Engineer: The target is human Ragulator complex protein LAMTOR5: MEATLEQHLEDTMKNPSIVGVLCTDSQGLNLGCRGTLSDEHAGVISVLAQQAAKLTSDPTDIPVVCLESDNGNIMIQKHDGITVAVHKMAS

The starting antibody Fv, numbered sequentially along each chain, is: VH: QVQLVQSGAEVKKPGASVKVSCKASGYTSDGSFIHWVRQAPGQGLEWMGRILPKFGVTKYAPRLQDRVTMTRDTSTSTVYMELSSLRSEDTAVYYCARLDDTPHDYWGQGTTVTVSS VL: DVVMTQSPLSLPVTLGQPASISCKSSQSLLNPGLDPSLNWFQQRPGQSPRRLIYWVSDRSSGVPDRFSGSGSGTDFTLKISRVEAEDVGVYYCMQSLGGLSTFGQGTRLEIK

A model of the two together, with the target as the first chain:
């Protein structure tokens, strides 16, 4: 059975430290989300990933953007045609 | 070498359906959108829709959304486009393409679909 | 639905001279913080299309530097600084705002 995006998002949220997940295309279109990350975050997350990629000259070296705050971490990475953001709570 | 290989030409009657396949070889990523584009004889390019094979996420051109369905089989690196309720104006060459925001684009060889009474 | 309008539709050019193709969208393609998803394609006679330009101005691999793209908002341009015989074909712009793509009508480039 081929995994759907909905199933992938559900599986990701099964990790008790994960409180939000969001998937966008390269233009900031929200493809799907759960928890603390929502449609309103899609554009900003895409911009952060796109701008961070400009810091490397090697296209195979895909950076991970990690935003640390009192509300845990948001980790953002571009993977091929999509960008994935995961919000983990600090324990 | 990355290639997109499409299924062979089809002749259909009005009201039938057609399902065209597009198989990727030479790479393993299913996280890139595959687009479907058609071209009627002597006409320009028309975008039909896109699919993200990894998750099956689709977006269809509004003119076609009631008649087009795109699916994938990740285990064979293949995507499919099915167009139903065929009409003579659906006679065209159908292309699949990978059009990421990277320097490389890839196009299938095209599949001729002819709809004739 | 975003309509892309190209001009001219037919472009006869003397070999070695510059060429310019305009593409105008029916609504702004502005995408804050990102370049617009505006692509240019070339289709040579009897062939599948190939992409020349993506994100308004980035050249695809293997595309000669005599091809350049520019523009913003609603107005976009493809330029060929010095037309060669191999450039004969039809040129299309395509936008992808909101994940919905639309092509322009095409511009047929011919050598006079």
């Amino acid at each position: 059975m081929e995994a759907t995006l909905e199933q992938h998002l559900e599986d990701t949220m099964k990790n008790p430290s994960i409180v939000g997940v969001l998937c966008t295309d390269s233009q900031g279109l929200n493809l799907g989300c759960r928890g603390t990350l929502s449609d309103e975050h899609a554009g900003v997350i895409s911009v952060l990933a796109q701008q961070a990629a400009k810091l490397t000259s090697d296209p195979t070296d895909i950076p991970v953007v990690c935003l640390e705050s009192d509300n845990g971490n948001i980790m953002i990475q571009k993977h091929d045609g999509i960008t994935v953001a995961v919000h983990k709570m600090a324990s | 070498q990355v290639q997109l290989v499409q299924s062979g030409a089809e002749v259909k009657k009005p009201g039938a359906s057609v399902k065209v396949s597009c198989k990727a070889s030479g790479y393993t990523s299913d996280g890139s959108f595959i687009h479907w584009v058609r071209q009627a004889p002597g006409q320009g390019l028309e975008w039909m829709g896109r699919i993200l094979p990894k998750f099956g996420v689709t977006k269809y051109a509004p003119r076609l959304q009631d008649r087009v369905t795109m699916t994938r089989d990740t285990s064979t690196s293949t995507v499919y486009m099915e167009l139903s309720s065929l009409r003579s104006e659906d006679t065209a060459v159908y292309y699949c393409a990978r059009l990421d925001d990277t320097p490389h684009d890839y196009w299938g060889q095209g599949t001729t679909v002819t709809v004739s009474s | 639905d975003v309509v892309m309008t190209q001009s001219p539709l037919s472009l006869p050019v003397t070999l070695g001279q510059p060429a310019s193709i305009s593409c105008k969208s029916s609504q702004s393609l502005l995408n804050p913080g990102l370049d617009p998803s505006l692509n240019w394609f070339q289709q040579r006679p009897g062939q599948s299309p190939r992409r020349l330009i993506y994100w308004v101005s980035d050249r695809s691999s293997g595309v000669p530097d005599r091809f350049s793209g520019s523009g913003s908002g609603t107005d976009f341009t493809l330029k060929i600084s010095r037309v060669e015989a191999e450039d004969v074909g039809v040129y299309y712009c395509m936008q992808s705002l909101g994940g919905l793509s639309t092509f322009g009508q095409g511009t047929r480039l011919e050598i006079k």

Analyst: All structures and binding effects here are computational predictions, not measurements.

Engineer: The first variant pairs heavy Phe33→Leu in CDR-H1 with light Gly98→Asn in CDR-L3. The phenylalanine rests on target Asp25 and Leu31, and the glycine grazes target Leu29. Would you agree that it is a better predicted binder than the start?

Analyst: I disagree; it is predicted to bind worse. The pose shifts, the leucine trades target Leu31 for Gln27, and a backbone hydrogen bond to target Gly81 disappears. The ring may help seat the antibody, though neither substitution is isolated.

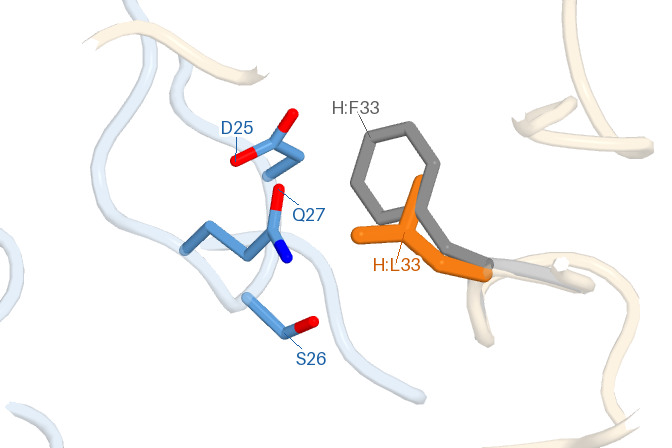
Heavy Phe33→Leu, old binder overlaid on the new pose, with the old side chain gray, the new orange, and target Asp25, Ser26 and Gln27 blue. Throughout, dashed lines are the polar contacts of just the one model drawn; the text counts only contacts that most of the models share.

Engineer: Light Pro32 in CDR-L1 brushes target Val47. Does Pro32→His bring stronger predicted binding?

Analyst: No, it roughly matches the running best. Histidine reaches target Gly43, but contacts with target Leu5 and Leu31 are lost, perhaps cancelling any benefit.

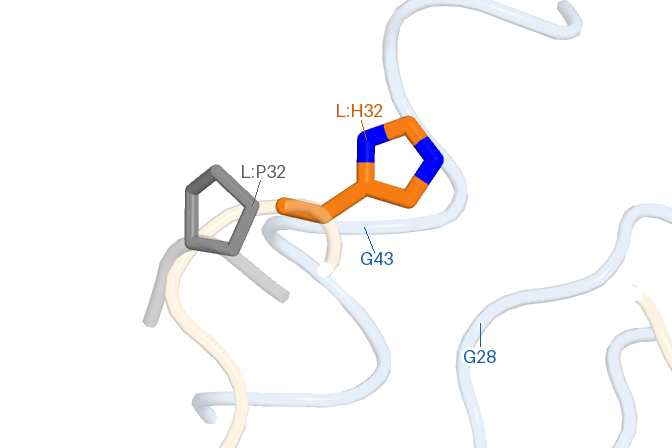
Light Pro32→His near target Gly28 and Gly43, with the old binder overlaid on the new pose.

Engineer: Light Ser37 lies against target Gln27. Would Ser37→Asn be expected to raise or lower binding?

Analyst: Neither, most likely. Asparagine keeps that contact, and an added hydrogen bond from the light Ser96 backbone to the same glutamine brings no evident advantage.

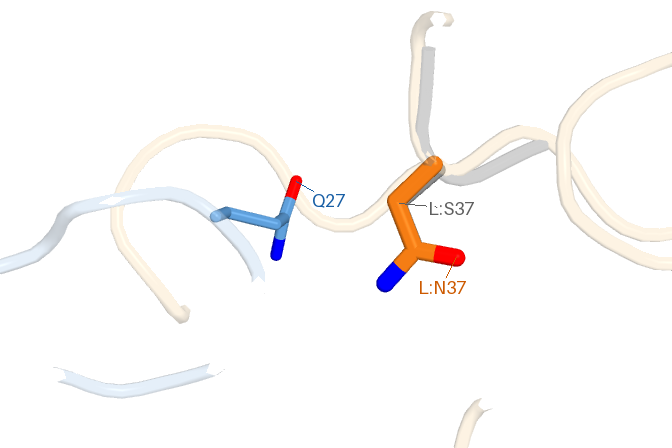
Light Ser37→Asn beside target Gln27.

Engineer: In CDR-H3, heavy Asp100 skims target Gly81, and heavy Asp101 forms a salt bridge with target Lys78. Suppose I claim that Asp100→His with Asp101→Leu makes a better predicted binder.

Analyst: I disagree; modelled binding is far worse. No reliable pose emerges, so there are no new contacts to interpret. Removing both negative charges may upset the loop or its fit to the target.

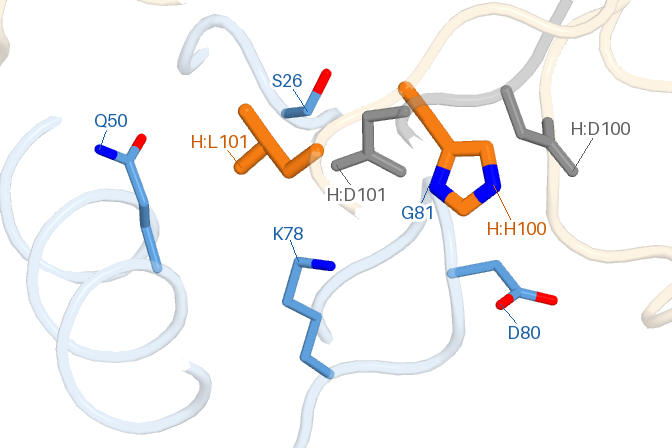
Heavy Asp100→His and Asp101→Leu with target Ser26, Gln50, Lys78, Asp80 and Gly81.

Engineer: Heavy Leu52 in CDR-H2 contacts target Ile82, while light Leu34 meets target Gln27, Val47 and Gln50. Does Leu52→Tyr with Leu34→Gln strengthen predicted binding?

Analyst: No, it weakens. Tyrosine still meets target Ile82, and glutamine hydrogen-bonds to target Ser26, Ser46 and Gln50, but the backbone bond to target Gly81 goes. The new bonds may not repay the cost of stripping water from polar groups, though either substitution could be responsible.

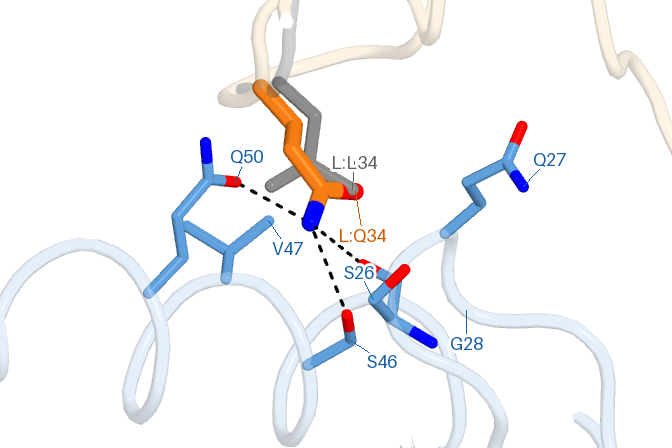
Light Leu34→Gln among target Ser26, Gln27, Ser46, Val47 and Gln50.

Engineer: Heavy Gly31 in CDR-H1 makes that backbone bond to target Gly81. Should Gly31→His raise or lower expected binding?

Analyst: It would likely leave it unchanged. Histidine keeps the bond and adds packing against target His79 and Ile82. Heavy Asp100 now sits near target Asp80, however, and repulsion may offset the gain.

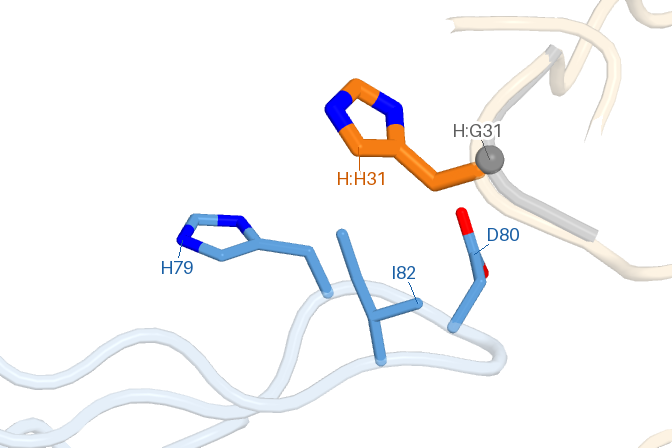
Heavy Gly31→His beside target His79, Asp80 and Ile82.

Engineer: Heavy Ser29 hydrogen-bonds to target Asp80. The claim is that Ser29→Lys improves predicted binding. Agree or disagree?

Analyst: Disagree; it is about equal. Lysine lies against that aspartate without forming a salt bridge, apparently exchanging one modest contact for another.

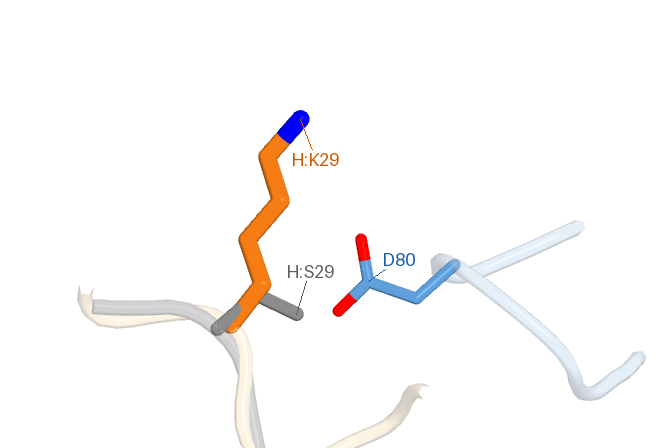
Heavy Ser29→Lys beside target Asp80.

Engineer: Heavy Phe55 in CDR-H2 covers target Thr4, Leu5 and His8. Does Phe55→Tyr give stronger modelled binding?

Analyst: No, it matches the running best. The ring still meets target Leu5 and His8, so the hydroxyl seems to be merely tolerated.

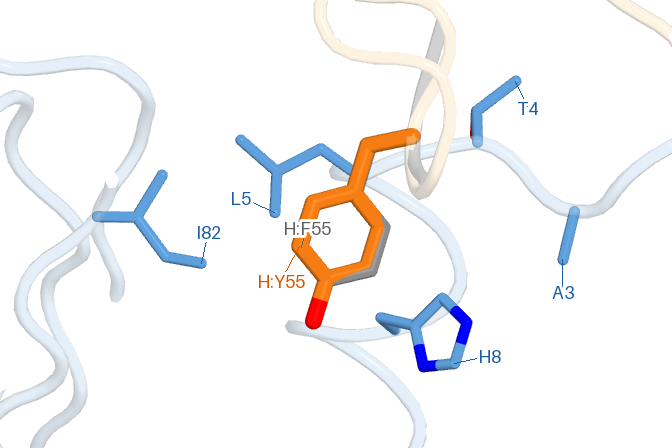
Heavy Phe55→Tyr near target Thr4, Leu5, His8 and Ile82.

Engineer: At those same two sites, would heavy Ser29→Asn with heavy Phe55→Met be expected to raise or lower binding?

Analyst: Probably neither. Asparagine has no stable target contact, while methionine nestles against target Leu5, His8 and Ile82 and bonds to Leu5 backbone to backbone. A flexible hydrophobic side chain may replace the ring adequately, although the substitutions could offset each other.

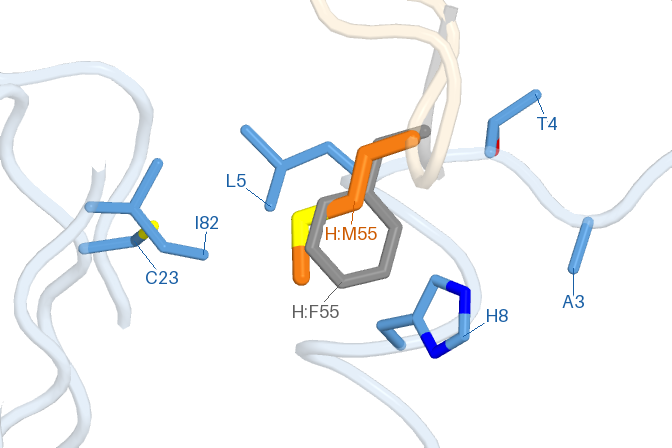
Heavy Phe55→Met near target Leu5, His8, Cys23 and Ile82.

Engineer: Return to heavy Gly31, with its backbone bond to target Gly81. Would you agree that Gly31→Leu makes a better predicted binder?

Analyst: I agree, it is predicted to bind better and becomes the running best. Leucine preserves the bond and packs against target His79 and Ile82. Histidine reaches those residues too, so packing alone is no explanation; leucine may fit with less disturbance elsewhere.

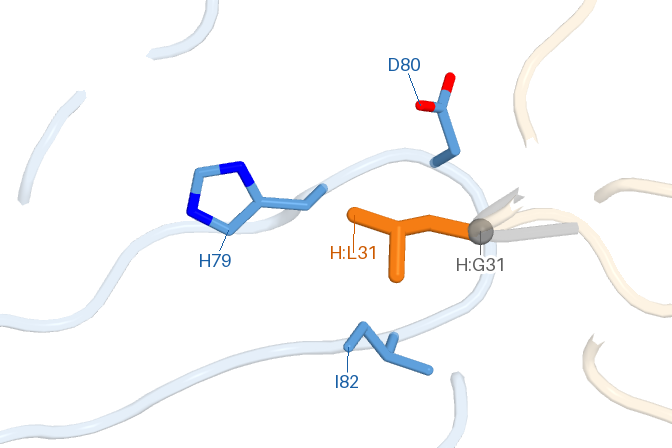
Heavy Gly31→Leu beside target His79, Asp80 and Ile82.

Engineer: Heavy Asp105 in CDR-H3 has no lasting target contact. Does Asp105→Glu strengthen predicted binding?

Analyst: No, it stays level. Glutamate keeps the charge and likewise finds no partner, which probably explains the small effect.

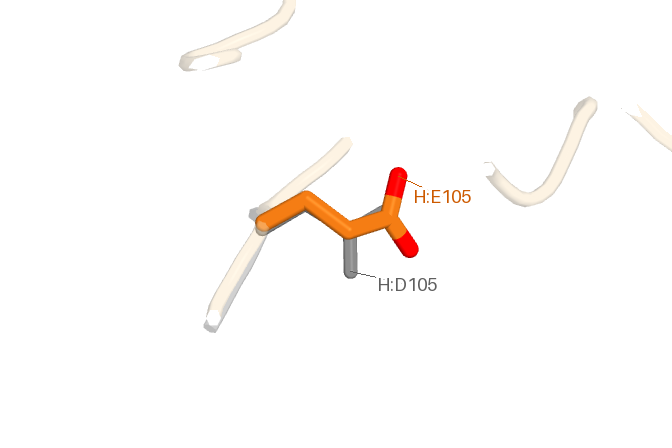
Heavy Asp105→Glu, with no target residue near enough to draw.

Engineer: Heavy Thr28 in CDR-H1 and light Asp58 in CDR-L2 also lack stable target contacts. Would Thr28→Ile with Asp58→Asn raise or lower expected binding?

Analyst: Raise it slightly, most likely, and both are carried forward. Neither new residue engages the target consistently, so the contacts do not explain the gain or show which substitution matters.

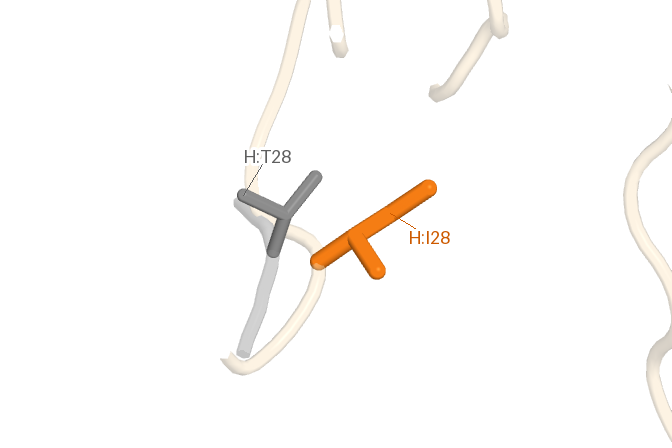
Heavy Thr28→Ile, with no target residue within drawing range.

Engineer: Light Asn31 hydrogen-bonds to the backbone and side chain of target Gln27, and light Gly99 in CDR-L3 grazes target Asp25 and Leu29. Suppose I claim that Asn31→Tyr with Gly99→Phe improves predicted binding.

Analyst: I disagree; it comes out far worse. Tyrosine gives up those bonds to lie on target Val47, and phenylalanine meets target Leu29. Losing the polar anchor is a plausible cause, but so is bulk replacing glycine.

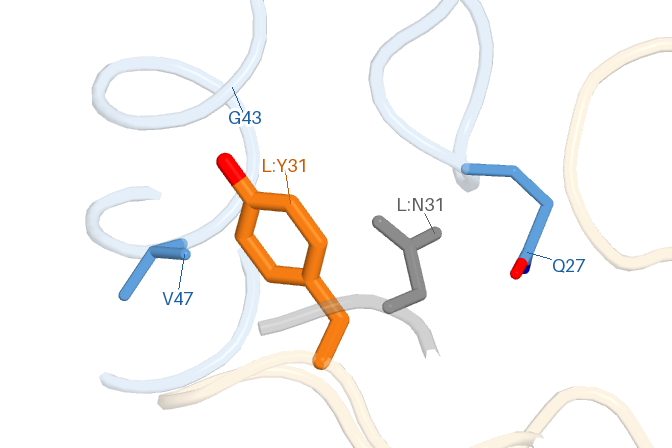
Light Asn31→Tyr near target Gln27, Gly43 and Val47.

Engineer: Light Gly33 skims target Val47, Gln50 and Gln51, while light Trp55 in CDR-L2 rests on target Ser26 and Gln50. Does Gly33→Trp with Trp55→Ser bring stronger modelled binding?

Analyst: No, it weakens. The new tryptophan reaches target Val44 and Val47, but serine holds no contact, and light Asn31 loses its bond to the target Gln27 backbone. The added packing apparently cannot cover the losses.

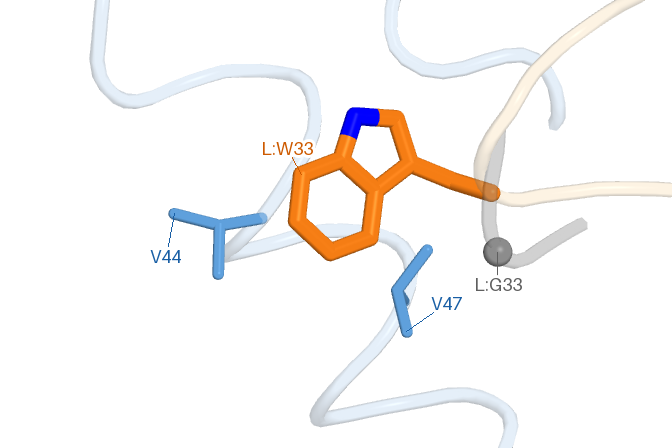
Light Gly33→Trp beside target Val44 and Val47.

Engineer: Heavy Ser32 in CDR-H1 only just reaches target Asp80 and Gly81. Would Ser32→Tyr be expected to raise or lower binding?

Analyst: Raise it slightly, and this becomes the running best. Tyrosine packs against both residues, plausibly because a flat ring suits the exposed backbone around a glycine.

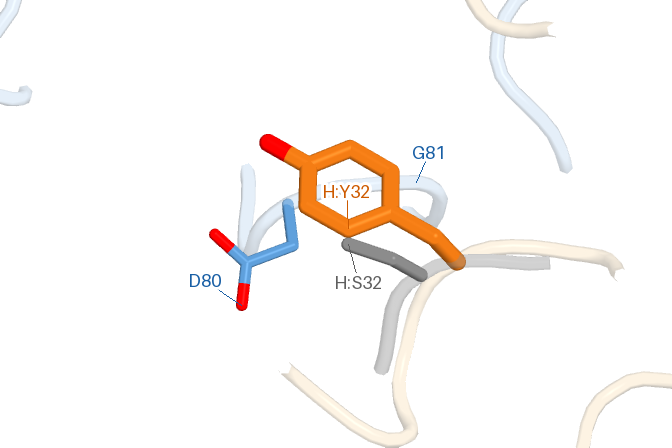
Heavy Ser32→Tyr beside target Asp80 and Gly81.

Engineer: Heavy Leu31 now contacts target Asp80 and Ile82 and bonds to Gly81. Light Leu34 meets target Gln27, Val47 and Gln50. The claim is that heavy Leu31→Tyr with light Leu34→Phe makes a better predicted binder. Agree or disagree?

Analyst: Disagree; it is predicted to bind worse. Tyrosine keeps the old contacts and adds target His79, while phenylalanine leaves target Gln50 and gains Gly28 and Ser46. Light Asn31 and Asp35 each lose a hydrogen bond to target Gln27, although light Ser37 gains one. That suggests crowding there, but neither substitution is isolated.

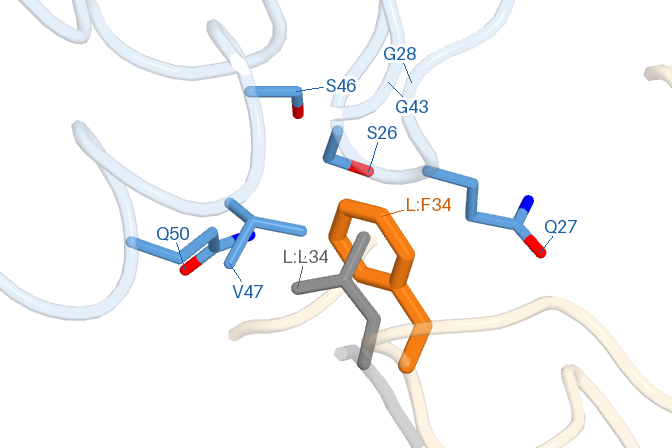
Light Leu34→Phe among target Gln27, Gly28, Ser46, Val47 and Gln50.

Engineer: Heavy Tyr32 covers target Asp80 and Gly81. Does Tyr32→Leu strengthen computed binding?

Analyst: No, it weakens. Leucine retains only the aspartate contact, supporting the idea that the ring's reach across target Gly81 matters.

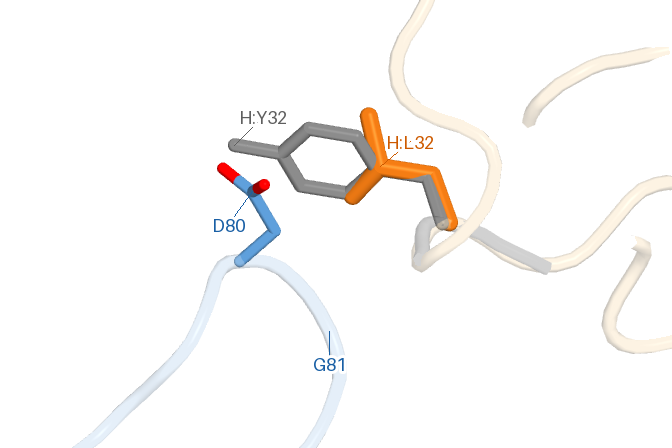
Heavy Tyr32→Leu beside target Asp80 and Gly81.

Engineer: Take that tyrosine again, along with light Asp35, whose backbone bonds to target Gln27. Would heavy Tyr32→Ser with light Asp35→Lys raise or lower expected binding?

Analyst: Lower it, most likely. Both new residues merely brush the former partners. Undoing the tyrosine's gain probably contributes, while the lysine's share is uncertain.

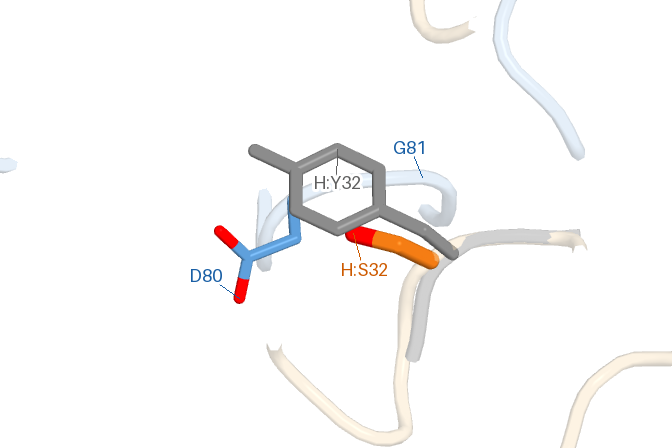
Heavy Tyr32→Ser beside target Asp80 and Gly81.

Engineer: Heavy Leu31 still lies against target Asp80 and Ile82, bonded to Gly81. Would you agree that Leu31→Arg makes a better predicted binder?

Analyst: I disagree; it is about equal, so leucine stays. Arginine keeps the backbone bond and forms a salt bridge with target Asp80, which may compensate for leaving target Ile82.

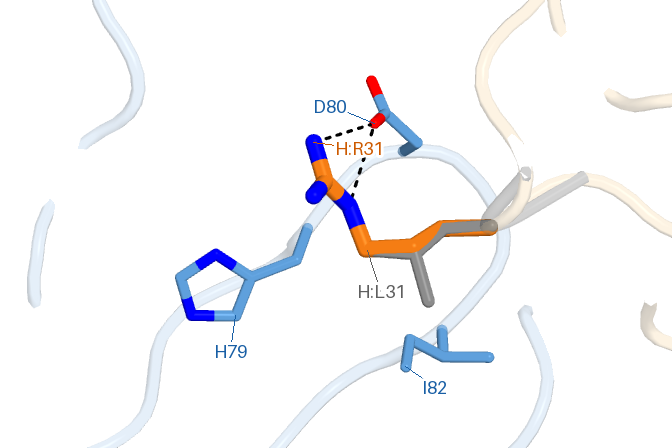
Heavy Leu31→Arg near target His79, Asp80 and Ile82.

Engineer: Which design is best overall?

Analyst: The one carrying heavy Thr28→Ile, Gly31→Leu and Ser32→Tyr with light Asp58→Asn. It is predicted to bind far better than the start, with a confidently modelled interface: VH: QVQLVQSGAEVKKPGASVKVSCKASGYISDLYFIHWVRQAPGQGLEWMGRILPKFGVTKYAPRLQDRVTMTRDTSTSTVYMELSSLRSEDTAVYYCARLDDTPHDYWGQGTTVTVSS VL: DVVMTQSPLSLPVTLGQPASISCKSSQSLLNPGLDPSLNWFQQRPGQSPRRLIYWVSNRSSGVPDRFSGSGSGTDFTLKISRVEAEDVGVYYCMQSLGGLSTFGQGTRLEIK

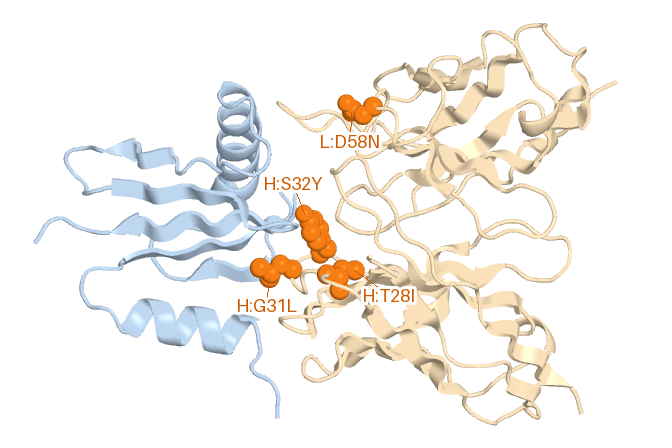
The final complex, with the target pale blue, the binder pale orange and side chains that differ from the start as orange spheres.

Engineer: What does this target want from a binder?

Analyst: The predictions favor covering the target loop at Asp80 and Gly81 while preserving the backbone bond from heavy position 31. Leucine or arginine suits that position, and tyrosine suits heavy 32 better than serine or leucine. Heavy 55 appears to need a largely hydrophobic side chain against target Leu5 and His8. The favored design also keeps heavy Phe33 and Arg50 on target Asp25, heavy Leu52 on target Ile82, and heavy framework Arg72 and Thr74 on target Glu2.

On the light chain, the predictions favor small, polar Asn31 at target Gln27, with hydrophobic Leu34 and Trp55 against target Gln50. They caution against adding bulk around target Gln27, removing the rings of heavy Phe33 or light Trp55, and replacing heavy Asp100 and Asp101 together, although each of those warnings rests on paired substitutions.